A binder for the archaeal large ribosomal subunit protein eL31 faces a mixed chemical problem. The site spans β-strands and a neighboring helix, where acidic and basic side chains lie among aliphatic and aromatic ones. Covering the oily patches sheds water favorably, but burying a charge without a partner is costly.

The target sequence is MPDEQVYTIPLSDRRKAHKNKRASRAINMIKEFLENHMNTEEVKIDIDLNEKIWRNSASNPPSKIRVRALKRDDGVVEAYLAE

The starting binder, a nanobody, is EVQLVESGGGLVQPGGSLRLSCAASGRTLSDYAMAWFRQAPGQEREFVAGIGRSGDETLYADSVRGRFTNSRDNSKNTLYLQMNSLRAEDTAVYYCAARRSSFIGVLRNPSVIKYWGQGTLVTVSS

Folding the sequences together gives this model.
């Protein structure tokens, strides 16, 4: 079985970005979180997770997100919406 | 909403071949990674094969690698499983599965599958 973890990632720091950039900052926060917690240099965001972050525009991403993360044999982490 | 219907199952002798089809309706499959699972009596569903949205990436369970080929035809909205060199332990109900994803590795976990077919029975017996 590949390495798989579920996290609830707080995204409150996204508000430090300009309101037009908050969803992009939220994506970067998810990547940084997973890079640190799963010891990886590359995180790829799946379709459903990306859509959840951007659903209400660039300025209104959620304040936290539940993510399923799978680390591949080559070290890349794939991040999915966990619900 | 996606609906998946499998066909092509049946009785075959060991060493024989079968080709399963999975027709989808409701939506086109172009955003969906697809998989085959199987379930023998008294066992949990197990991953058999996965294929990415375009058909370029494939993933196989070790028990079927080299014998089964997963393919798709997006113009016909259909997924296929060519099963060769069949063995008695391949006897199971085979299920078509779909999840909207750009990755295929997620398909190994049945709990993340969004859409399931009703299944088609494959029996390998002499």
């Amino acid at each position: 079985m590949p390495d798989e973890q579920v996290y609830t990632i707080p995204l409150s720091d996204r508000r430090k970005a300009h309101k037009n950039k908050r969803a992009s900052r939220a994506i970067n926060m998810i990547k940084e979180f997973l890079e640190n917690h799963m010891n990886t240099e590359e995180v790829k965001i799946d379709i459903d997770l990306n859509e959840k972050i951007w659903r209400n525009s660039a300025s209104n991403p959620p304040s936290k997100i539940r993510v399923r993360a799978l680390k591949r044999d080559d070290g890349v982490v794939e991040a999915y919406l966990a619900e | 909403e996606v609906q998946l219907v499998e066909s092509g199952g049946g009785l075959v002798q060991p060493g024989g071949s079968l080709r399963l089809s999975c027709a989808a309706s409701g939506r086109t499959l172009s955003d969906y990674a697809m998989a085959w699972f199987r379930q023998a009596p008294g066992q949990e569903r197990e991953f058999v094969a996965g294929i990415g949205r375009s058909g370029d990436e494939t993933l196989y369970a070790d028990s079927v690698r080299g014998r089964f080929t997963n393919s798709r035809d997006n113009s016909k909205n259909t997924l296929y499983l060519q099963m060769n060199s069949l063995r008695a332990e391949d006897t199971a109900v085979y299920y078509c599965a779909a999840r909207r994803s750009s990755f295929i590795g997620v398909l190994r976990n049945p709990s993340v599958i969004k859409y399931w077919g009703q299944g088609t029975l494959v029996t390998v017996s002499s």

Residues are numbered sequentially along each chain, without an antibody numbering scheme. All structures and effects on binding here are computed, reflecting a prediction model's judgment of the interface, and none is measured.

The starting design reaches the target through its third hypervariable loop, CDR3, which holds every mutated position below unless noted. Each variant is made from, and compared with, the best design so far, called the incumbent.

What does F103P do? It is predicted to be deleterious. The binder's F103 lies against target K44, I45, D46, E78 and Y80, whereas the proline variant has no reliable placement. Proline offers less surface and restricts the backbone, and either could matter.

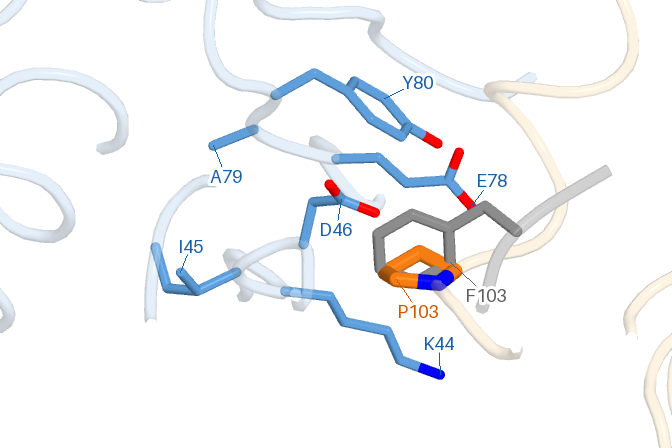
F103P beside target K44, I45, D46, E78 and Y80, with the old side chain gray, the new one orange and target residues blue. Each close-up shows one of several predicted models, with close polar atoms joined by dashes; only those that persist from model to model count as bonds in the text.

How does F103R+G105V fare? The calculation disfavors it, and no dependable binding mode emerges. Arginine puts a flexible charge in place of the well-packed ring, while valine replaces a glycine that only grazes target L70 and Y80. Their effects cannot be separated.

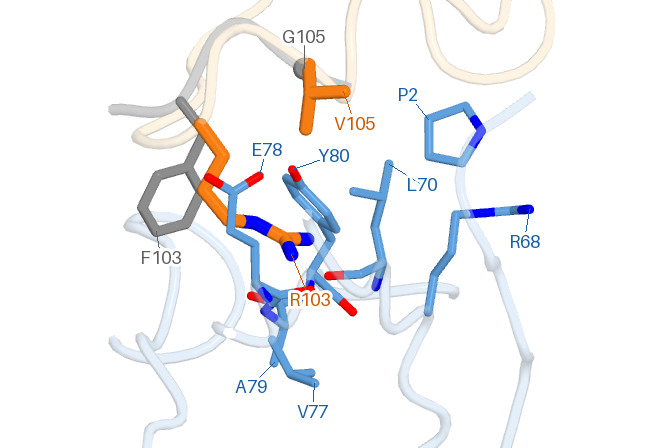
F103R+G105V overlaid on the incumbent's pose, near target L70, E78 and Y80.

What about R99N+G105V? This pair is predicted to be deleterious, leaving the binder's position uncertain. Its R99 only brushes target D46, D48, Y80 and L81, so the contacts explain little. Lost attraction to the acids is one possibility, and strain from the valine is another.

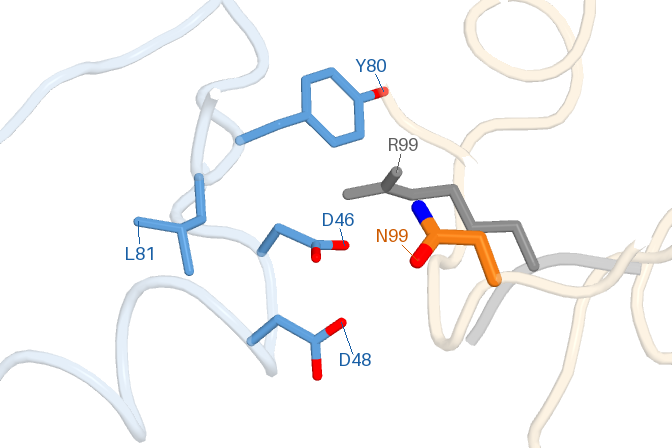
R99N beside target D46, D48, Y80 and L81.

How does R100Y compare? It is disfavored by the calculation. The binder's R100 rests on target I47 and forms salt bridges with D48 and E51 on the helix. Tyrosine has no positive charge to offer those acids, which probably explains why the model cannot dock it with confidence.

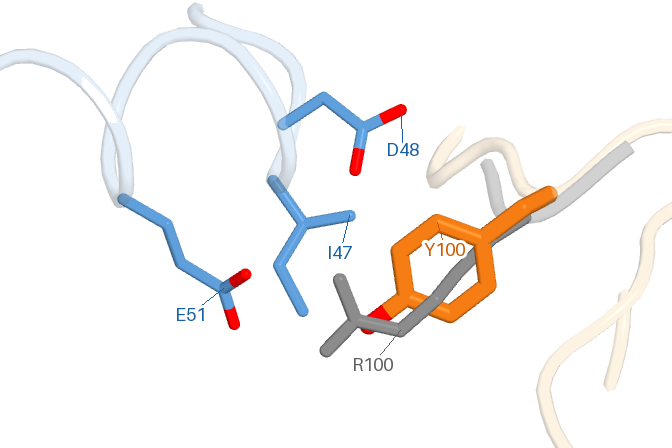
R100Y with target I47, D48 and E51.

What follows from S102G? The predicted effect is deleterious, with no trustworthy pose. The binder's S102 hydrogen-bonds to target D46 through both backbone and side chain. Glycine removes the side chain and may also loosen the loop.

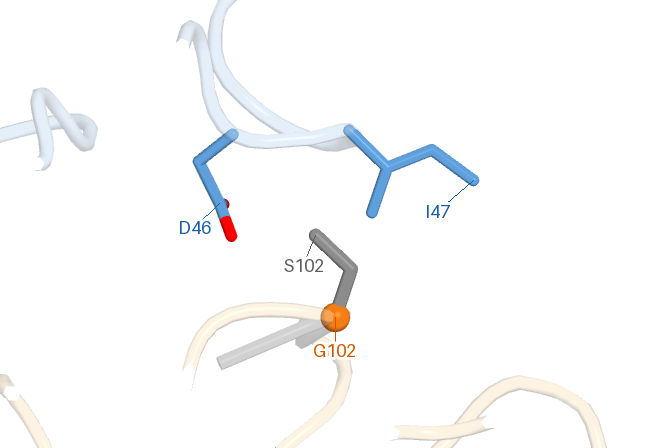
S102G next to target D46 and I47.

Where does R99S+F103T land? The calculation disfavors it and finds no convincing arrangement. Threonine is too small to cover the target surface from K44 to Y80 as phenylalanine does, though the loss of the binder's R99 may contribute too.

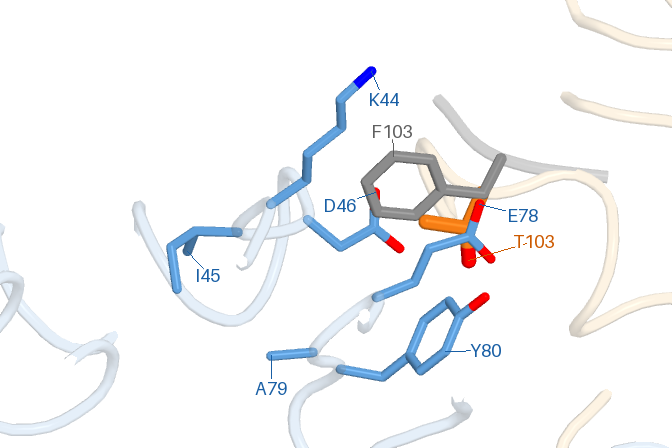
F103T overlaid on the incumbent's pose, among target K44, I45, D46, E78 and Y80.

What comes of V106M+V112W? The pair is predicted to be beneficial and becomes the incumbent. The binder's V106 packs only against target Y80, while methionine also reaches E4, R68 and L70. At binder position 112, tryptophan trades valine's contact with target R68 for one with Y80. Elsewhere, binder D31 and R53 settle against target I47, and binder S102 bonds to that residue's backbone. Larger hydrophobic side chains plausibly cover the strands more fully, but neither mutation can claim the gain alone.

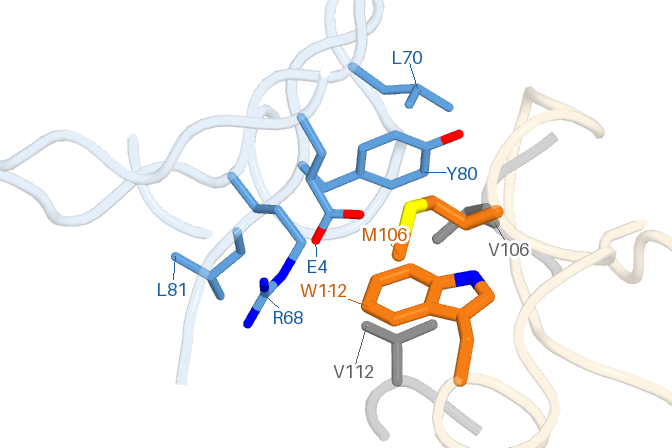
V106M+V112W with target E4, R68, L70 and Y80.

What is the effect of S101H+R108L? It is disfavored by the calculation. Histidine loses the hydrogen bond that binder S101 makes to target D46, although leucine gains packing on target P2 and R72, where the arginine only skimmed P2. The binder shifts, and its D31, R53 and R100 all leave target I47. Its E57 pairs with target K44 but also approaches the like-charged E78. The new contacts apparently do not repay these costs.

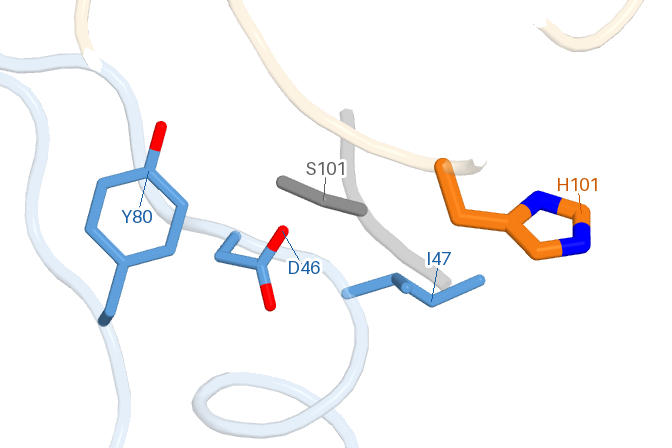
S101H near target D46, I47 and Y80.

How is S102V+F103Y judged? It is predicted to be strongly deleterious, and the complex is no longer placed reliably. Valine cannot make serine's side-chain hydrogen bond to the backbone of target I47, and tyrosine adds a hydroxyl to a ring already in close contact with the target. Either could be responsible.

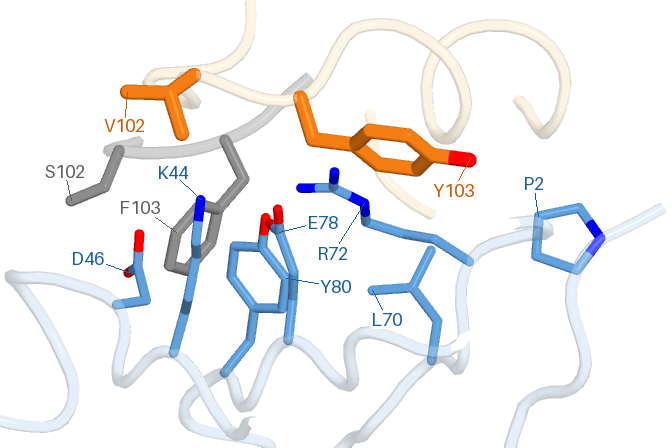
S102V+F103Y near target K44, D46, E78 and Y80.

What happens with S102W+N109K? The calculation favors it, and both mutations are carried forward. Tryptophan keeps the backbone hydrogen bond to target D46 and replaces serine's bond to I47 with packing across D46, I47 and N50. The binder's N109 has no steady partner by this stage, whereas lysine forms a salt bridge with target E4.

Binder G105 also gains backbone hydrogen bonds to target E78 and Y80. Binder W112 moves from target Y80 to E4, while binder M106 leaves E4 and binder R53 leaves target I47. Both the added surface and the new charge pair may contribute.

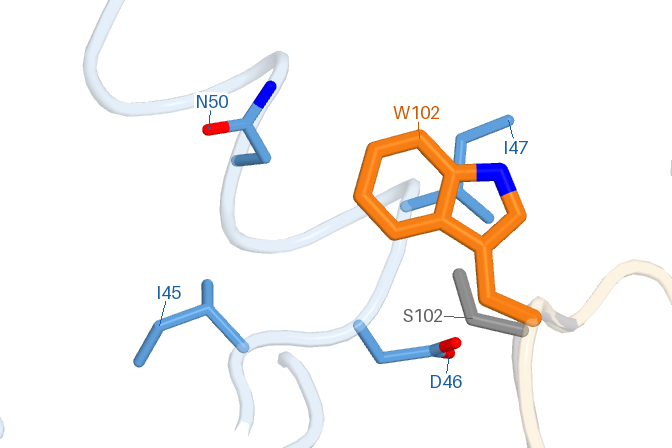
S102W beside target I45, D46, I47 and N50.

What does W102L+G105Y bring? It is predicted to be neutral, so the incumbent stays. Leucine retains the backbone bond to target D46 but packs only on I47. Tyrosine exchanges glycine's backbone bonds to target E78 and Y80 for packing on L70 and R72. A tie could mean two harmless changes or two that cancel.

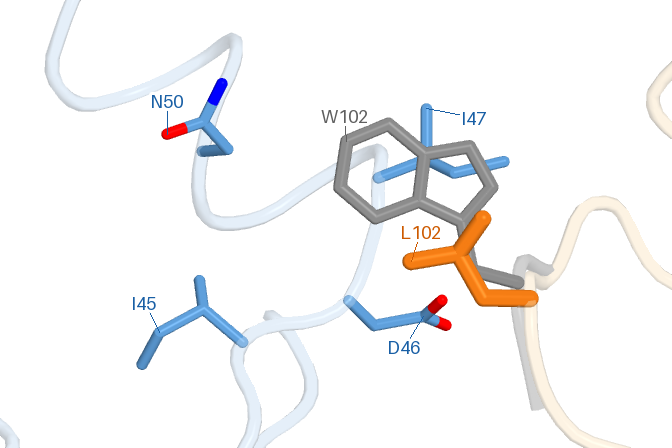
W102L beside target I45, D46, I47 and N50.

How does D31E+S101Q turn out? The calculation strongly disfavors it. At binder position 31, in CDR1, glutamate all but loses aspartate's contact with target I47. Glutamine gives up serine's hydrogen bond to target D46 and lies against Y80, which binder F103 no longer packs on. This suggests crowding in the loop, though the two mutations are confounded.

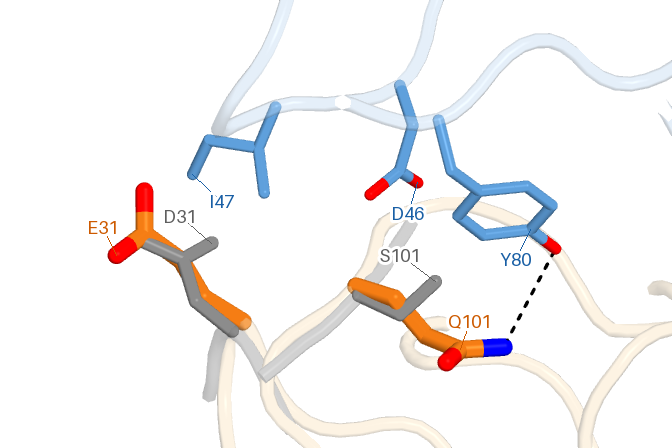
D31E+S101Q with target D46, I47 and Y80.

What does S101L do? The prediction is strongly deleterious. Leucine also abandons target D46 for Y80, and binder F103 again loses Y80. New bonds from binder R99 to target D48 and from the F103 backbone to target D46 do not compensate. With only one mutation present, the cost traces to binder position 101.

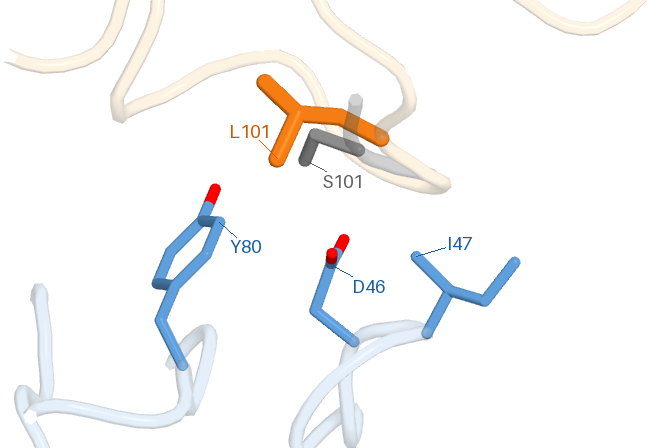
S101L with target D46, I47 and Y80.

And S101Y? It is heavily disfavored by the calculation, which yields no credible pose. Tyrosine has a hydroxyl, but holds it much farther from the backbone. The binder probably needs serine's short reach to meet target D46 without crowding its neighbors.

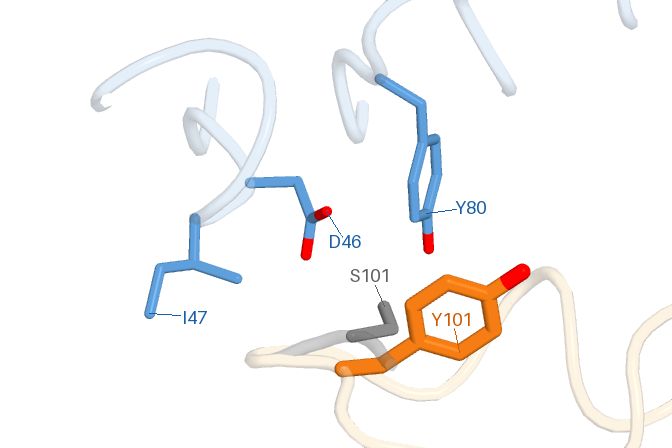
S101Y with target D46, I47 and Y80.

What does G105Y do on its own? It is predicted to be beneficial and joins the incumbent. Glycine's backbone bonds to target E78 and Y80 give way to a tyrosine that packs on target R72 and hydrogen-bonds to both the backbone and side chain of D73. Binder E57 loses a salt bridge to target R72, but binder W102 gains target I45 and binder W112 regains target Y80.

Tyrosine seems suited to this spot, with a ring to lie along the arginine and a hydroxyl for polar partners. This variant differs from W102L+G105Y only at binder position 102, so the earlier tie suggests that tryptophan serves better there than leucine.

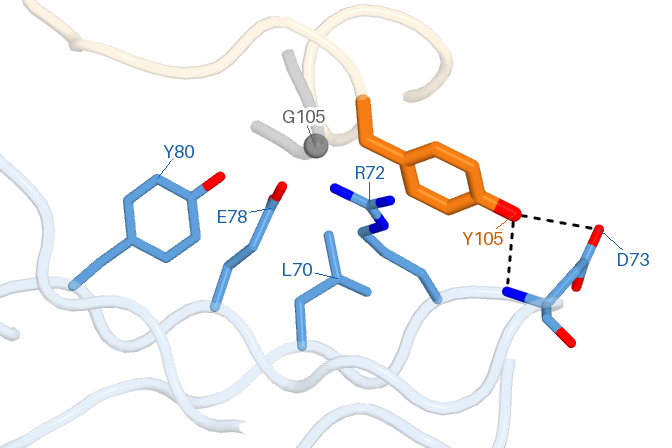
G105Y among target L70, R72, D73, E78 and Y80.

What results from W102S+W112V? The calculation strongly disfavors restoring these starting residues, and the docking becomes uncertain. The binder's W102 covers target I45, D46, I47 and N50, while its W112 packs on target E4, R68 and Y80 and hydrogen-bonds to E4. Losing that surface is the likely cause, although each tryptophan's share is unresolved.

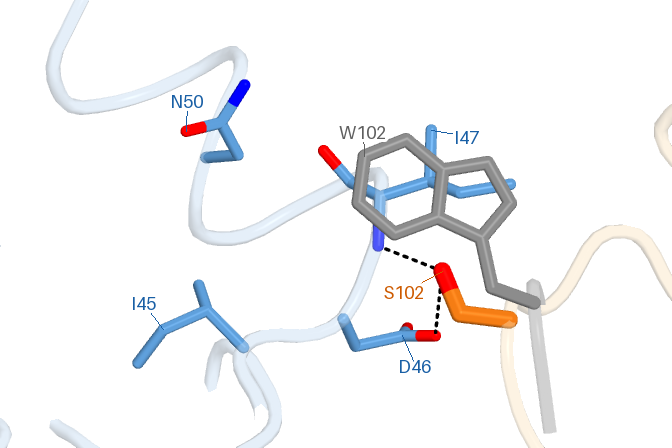
W102S beside target I45, D46, I47 and N50.

The best design carries S102W+G105Y+V106M+N109K+V112W. The calculation favors it by a wide margin over the start, though confidence in its modelled interface is only moderate.

Its sequence is EVQLVESGGGLVQPGGSLRLSCAASGRTLSDYAMAWFRQAPGQEREFVAGIGRSGDETLYADSVRGRFTNSRDNSKNTLYLQMNSLRAEDTAVYYCAARRSWFIYMLRKPSWIKYWGQGTLVTVSS

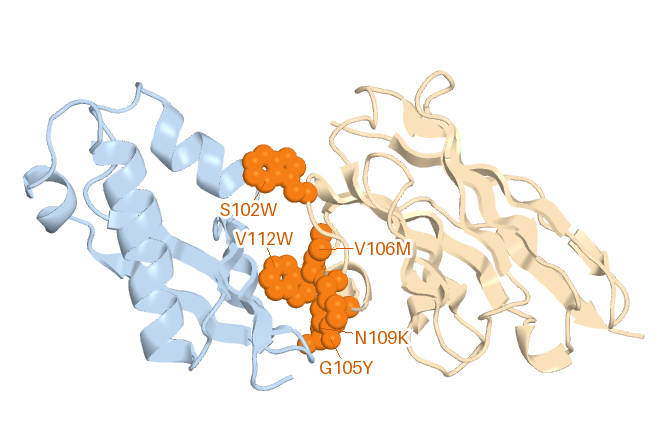
The final complex, with the target pale blue, the binder pale orange and side chains that differ from the start as orange spheres.

For this target, the predictions favor a CDR3 with a preserved central stretch. Binder position 100 calls for arginine facing target D48 and E51, position 101 for a small serine bonded to target D46, and position 103 for phenylalanine lying across target K44, I45, E78 and Y80.

Around that core, they favor large side chains: tryptophan at 102 against the start of the target helix, and tyrosine at 105 against target R72 and D73. Methionine at 106 and tryptophan at 112 pack on target Y80, and lysine at 109 pairs with target E4, though these three are supported only in combinations.

The predictions argue against enlarging binder position 101, removing the charge at 100, placing glycine at 102 or proline at 103, and shrinking both tryptophans together. Other replacements of F103, changes to R99 and valine at 105 appear only in disfavored pairs, so they call for caution but remain untested alone.